# Fitting a helical minibinder to the strands of a curlin-associated protein

A surface made of β-strands and lined with short side chains gives a helix little to grip. This site, on a curlin-associated protein from Pseudomonadota, mixes glycine and alanine with β-branched residues, tyrosines and the occasional charge. A binder must bury the nonpolar patches without leaving the polar groups between them unpaired.

Target sequence: MKKFLLASAALTALIAASATGATAGNSASVYQKGWNNTGVYTQNGNANRGAIDTKGNANYSKAVQSGQWNYLYQQQLGNRNSALTDQYGKGNYAVTGQEGRNNSSATYQTGRNNTAGTAQIGSNHKATTDQWGSNNTAATIQVGNGQKANTVQTGHGNTSVVIQGGY

Starting binder, 70 residues: DLVKDLFRAVKLFFSPLRYIRKIKGPEKPIKFLIKSLKKAVKEFLEDNGGSDFFEELDKEFKEFEKELEE

The starting design laid two helices and their connecting loop across these strands. All structures and binding effects described here, however plausible, were computed rather than measured.

## 1. A9Y+I23W+P29G

This change sharply decreased the binder's predicted affinity. Ala9 had sat just within reach of the target's Ala119, Ile121, Ile141 and Val143, while Ile23 and Pro29 had rested on target Arg49 and Tyr93, respectively. The mutant could not be placed reliably, so crowding by the new rings was only a possible cause.

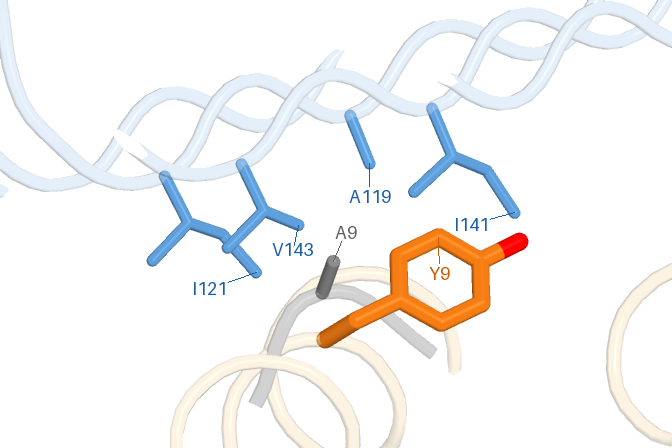
A9Y near target Ala119, Ile121, Ile141 and Val143, with the old side chain gray, the new one orange and target residues blue. These views use one predicted model apiece and draw its polar contacts as dashes; a bond that most other predictions lack is treated as absent in the text.

## 2. Y19S+I23M+A40L

Per the model, binding moved steeply downward from the starting design, still the current lead. Serine removed a ring that had covered target Gly50, Ala51 and Tyr73, and leucine added bulk where alanine already met target Val161. No dependable complex emerged to tell these effects apart.

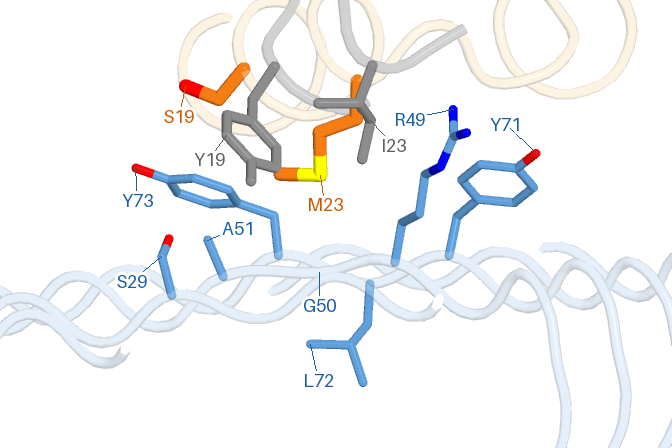
I23M and Y19S beside target Arg49, Ala51, Tyr71 and Tyr73.

## 3. L12Y+P16L+Y19H

The predicted verdict was a gain, and this mutant became the current lead. Tyr12 stayed against target Gly97 and Ile121, as leucine had, and added hydrogen bonds to Gln75 and the Gln98 backbone. Leu16 kept proline's contacts with target Tyr73 and Val95 and extended to Gln75, Thr96 and Gly97. His19 retained only target Tyr73. Larger side chains probably filled the space over the target's glycine, and removing proline may have steadied the first helix.

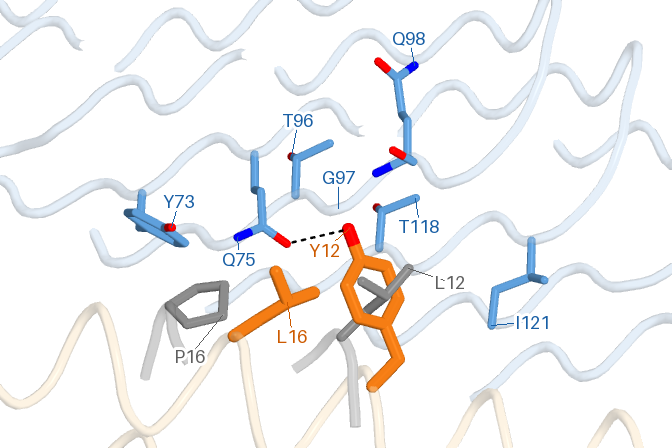
L12Y and P16L over target Tyr73, Gln75, Gly97, Gln98 and Ile121.

## 4. L17V+F32I+A40V

This variant was dropped, being expected to bind far worse. Val17 lost leucine's hold on target Val95, and Ile32 only grazed Thr137, where phenylalanine had rested. Val40 added target Ile163 to its Val161 contact, evidently without compensating. All three new residues were β-branched, which may also have weakened the helices.

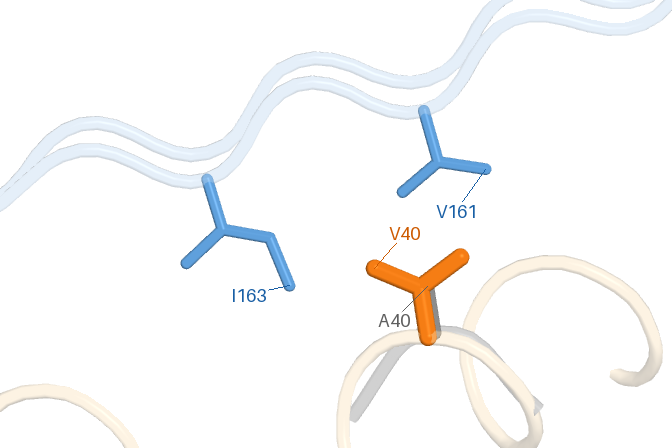
A40V against target Val161 and Ile163.

## 5. L2V+Y12W+F13D

From what the model said, these mutations likely diminished binding greatly, and no credible arrangement was found. Tryptophan lacked the hydroxyl of binder Tyr12, and aspartate put a charge where Phe13 had covered target Val95, Gly117 and Thr118. Burying an unpaired carboxylate is costly, making it a reasonable suspect.

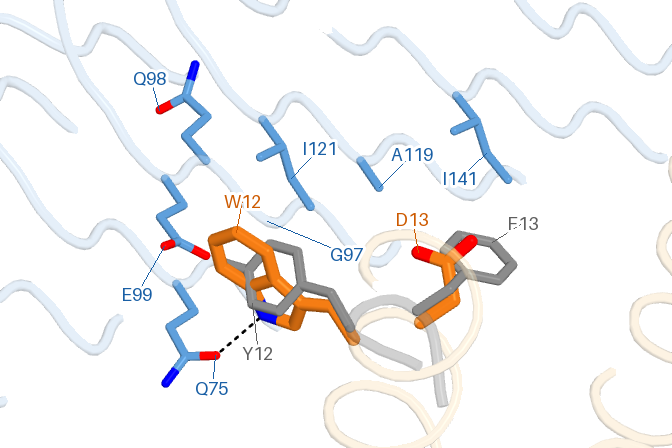
Y12W and F13D near target Gln75, Gly97, Ala119 and Ile141.

## 6. Y12H+F32Y+L37N

In the modelled complex, this was a strongly affinity-reducing change, and the binder's position was again uncertain. Histidine may have been too short to reproduce tyrosine's hydrogen bonds to target Gln75 and Gln98. Asparagine also replaced the nonpolar contact of Leu37 with target Ile141, so position 12 could not be blamed alone.

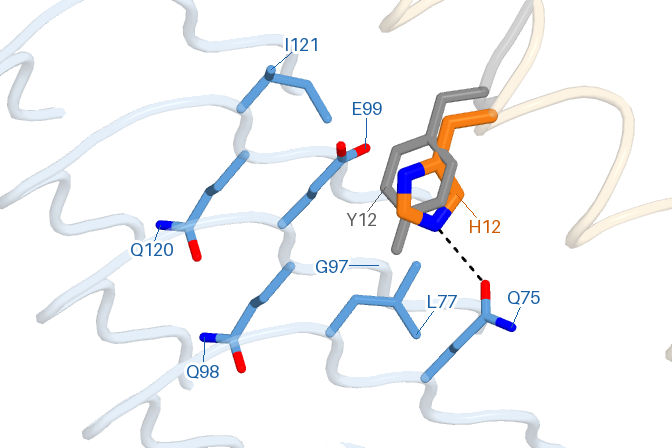
Y12H among target Gln75, Gly97, Gln98, Glu99 and Ile121.

## 7. R8N+H19F+I20M

This change left predicted affinity about the same and was not carried forward. Asn8 gave up arginine's salt bridge to target Glu99, Phe19 added target Ala51, and Met20 touched the same residues as isoleucine. Either the bridge mattered little or the other mutations offset its loss.

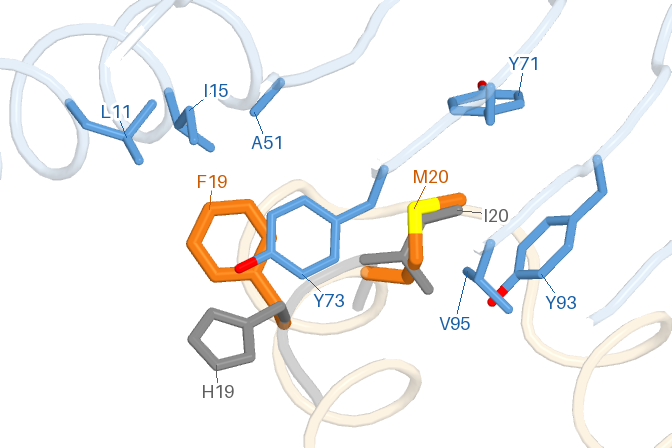
I20M and H19F beside target Ala51, Tyr71, Tyr73, Tyr93 and Val95.

## 8. I20E+P29N+F32K

Modelled binding moved upward, making this mutant the current lead. Glu20 traded much of isoleucine's nonpolar contact for a salt bridge to target Arg49, while staying against Tyr71. Asn29 left target Tyr93 and hydrogen-bonded to Thr115 and the Asn113 backbone. Lys32 exchanged phenylalanine's contact with target Thr137 for hydrogen bonds to Thr159 and the Gly157 backbone. This edge of the site seemed to favor paired polar groups, though no single mutation could be credited.

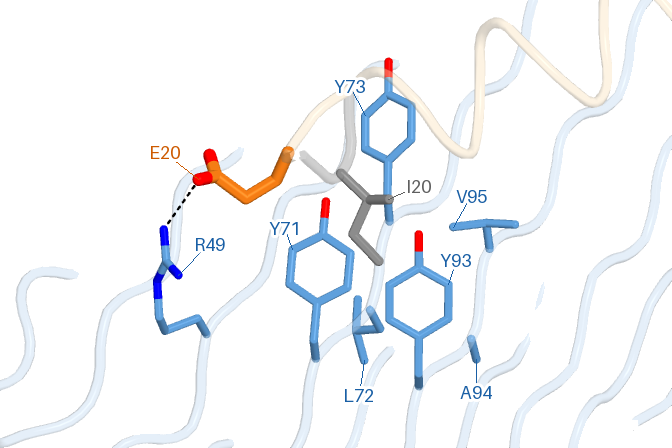
I20E near target Arg49, Tyr71 and Tyr93.

## 9. L16N+N29T+F44L

The computed verdict was a heavy loss. Asn16 still met target Tyr73 and Val95 but no longer covered Thr96 and Gly97. Thr29 lay against target Asn135 and Thr137 without asparagine's hydrogen bonds, while Leu44 kept the Ile163 contact. Poorer coverage and lost polar pairing probably both contributed.

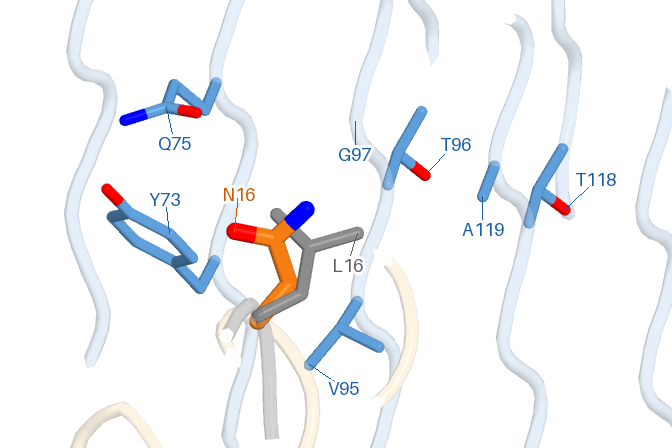
L16N over target Tyr73, Val95, Thr96 and Gly97.

## 10. D1I+L2F+N29D

Predicted to bind worse, this variant was set aside. Asp29 hydrogen-bonded to target Asn135 in place of Thr115 and Asn113; unlike an amide, a carboxylate cannot donate to a backbone carbonyl. Phe2 swapped target Tyr167 for Val143, position 1 remained marginal, and binder Phe44 came away from target Ile163.

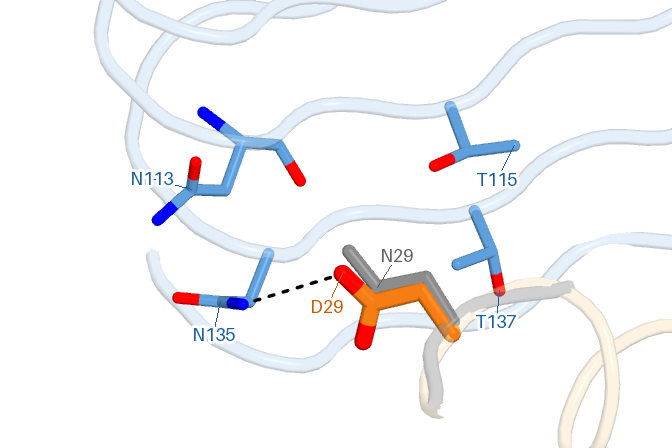
N29D among target Asn113, Thr115, Asn135 and Thr137.

## 11. D5S+F13P+L33F

The model suggested that these mutations greatly diminished binding, and it gave no trustworthy complex. Proline removed the ring covering target Gly117, Ala119, Ala139 and Ile141 and probably disturbed the first helix. Ser5 put the hydrogen bond to target Tyr167 at risk, and Phe33 may have crowded target Thr137 and Ala139.

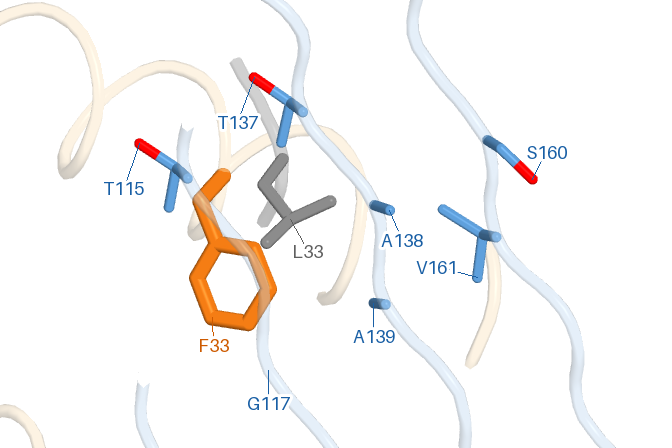
L33F near target Thr115, Thr137, Ala138 and Ala139.

## 12. L2R+A9Q+I30V

For the predicted complex, this was a severely affinity-reducing change. Gln9 reached target Ile141, Val143 and Ile163 and hydrogen-bonded to the Gln164 backbone, but the binder settled in a different position. Arg2 let go of target Gly165 and Tyr167, Val30 hardly reached Tyr93, and binder Arg8 lost its salt bridge. The longer side chain at position 9 may have displaced the helix.

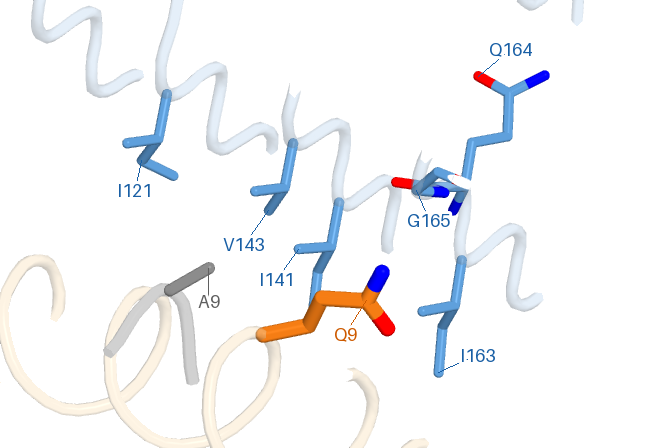
A9Q beside target Ile141, Val143, Ile163 and Gln164.

## 13. A9H+L16F+E20Y

This change greatly decreased the binder's expected affinity. His9 hydrogen-bonded to the target backbone at Ile121 and Gln142, and Phe16 gained target Gln75 but lost Thr96. Tyr20 moved to target Tyr93, abandoning the Arg49 salt bridge, while binder Leu37 left target Ile141. The added bulk may have spoiled the fit elsewhere.

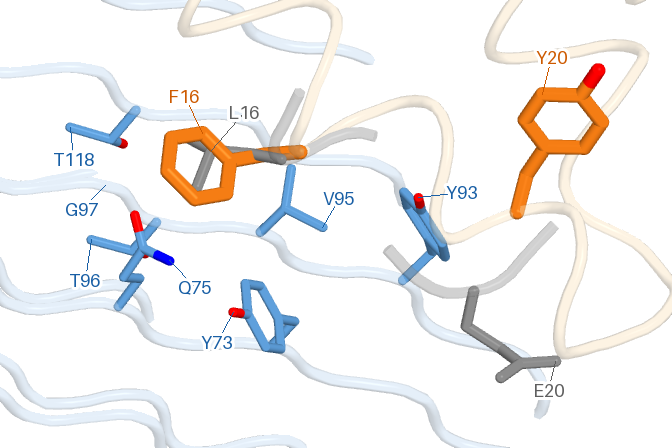
L16F and E20Y near target Tyr73, Gln75, Tyr93 and Val95.

## 14. V10L+L16Y+E20V

Per the model, binding moved far downward relative to the current lead. Tyr16 hydrogen-bonded to target Gln75 but lost Thr96, and binder Tyr12 lost its bond to the target's Gln98 backbone. Val20 could not pair with target Arg49, and Leu10 stayed peripheral. As in the previous mutant, a ring at position 16 came with loss of the salt bridge, leaving their effects entangled.

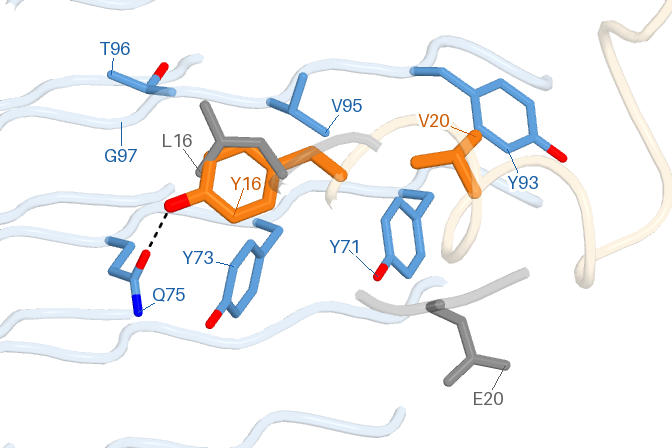
L16Y and E20V beside target Tyr71, Tyr73, Gln75 and Tyr93.

## 15. K24P+L33M+V41A

The predicted verdict was a gain, and this mutant took over as the current lead. Met33 kept target Thr137 and Ala139, released Ala138 and extended to Thr115 and Ala116, perhaps because a flexible chain follows the strands better. Ala41 largely withdrew from target Ile163, while binder Phe44 gained target Gly165. Pro24, like the lysine before it, made no lasting contact, though it may have stiffened the loop.

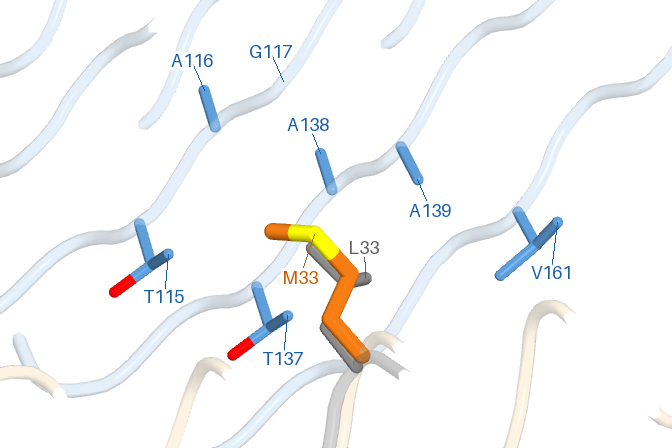
L33M across target Thr115, Ala116, Thr137 and Ala139.

## 16. L17F+P26V+L37I

This variant was expected to bind worse and was discarded. Phe17 added target Val95 to its Tyr93 contact, and Val26 stayed on Tyr93. Ile37 moved from target Ile141 and Ile163 to Ala139 and Val161. Leaving those isoleucines may have been costly, but the contacts did not clearly explain the loss.

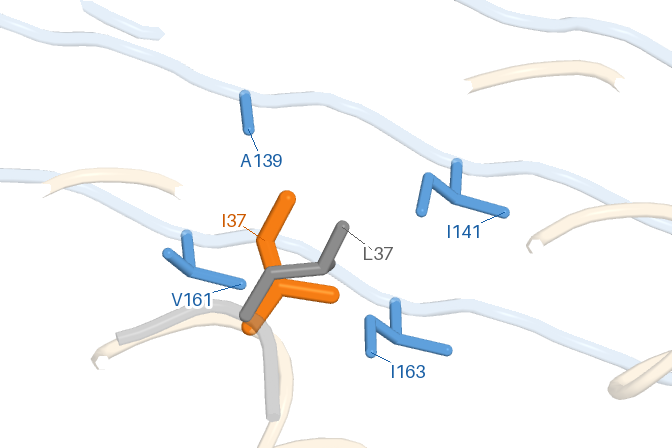
L37I among target Ala139, Ile141, Val161 and Ile163.

## The final design and what this target wants

The best design came from mutant 15 and carried L12Y+P16L+Y19H, I20E+P29N+F32K and K24P+L33M+V41A. It was predicted to bind far better than the start, with a confidently modelled interface.

Final sequence: DLVKDLFRAVKYFFSLLRHERKIPGPEKNIKKMIKSLKKAAKEFLEDNGGSDFFEELDKEFKEFEKELEE

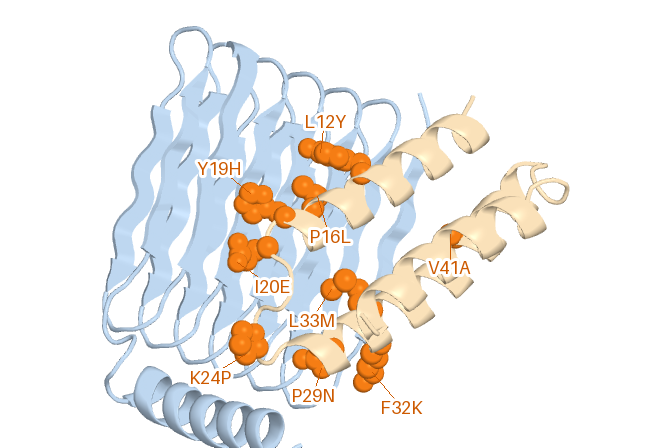
The final complex, with the target pale blue, the binder pale orange and side chains that differ from the start as orange spheres.

The predictions favored substantial side chains over the target's small residues. On the binder's first helix, that meant tyrosine at 12, covering target Gly97 and hydrogen-bonding to Gln75 and Gln98; phenylalanine at 13, over Gly117 and Ala119; and leucine at 16, spanning Tyr73 to Gly97. On the second, they favored flexible methionine at 33, with Leu37, Ala40 and Phe44 against the target's nonpolar patch around Ile163.

At the edges they favored matched polar groups: binder Glu20 for target Arg49, Asn29 for target Asn113 and Thr115, and Asp5 for target Tyr167. Binder Lys32 was retained, but its hydrogen bonds were absent from the final interface, and the Arg8 salt bridge appeared negotiable.

The predictions argued against enlarging binder Ala9, replacing Tyr12 or Phe13, putting a ring or an amide at 16, and giving up the polar pairings at 20 and 29. Because mutations always came in groups, these preferences were inferences from whole mutants, and new contacts alone did not guarantee better predicted binding.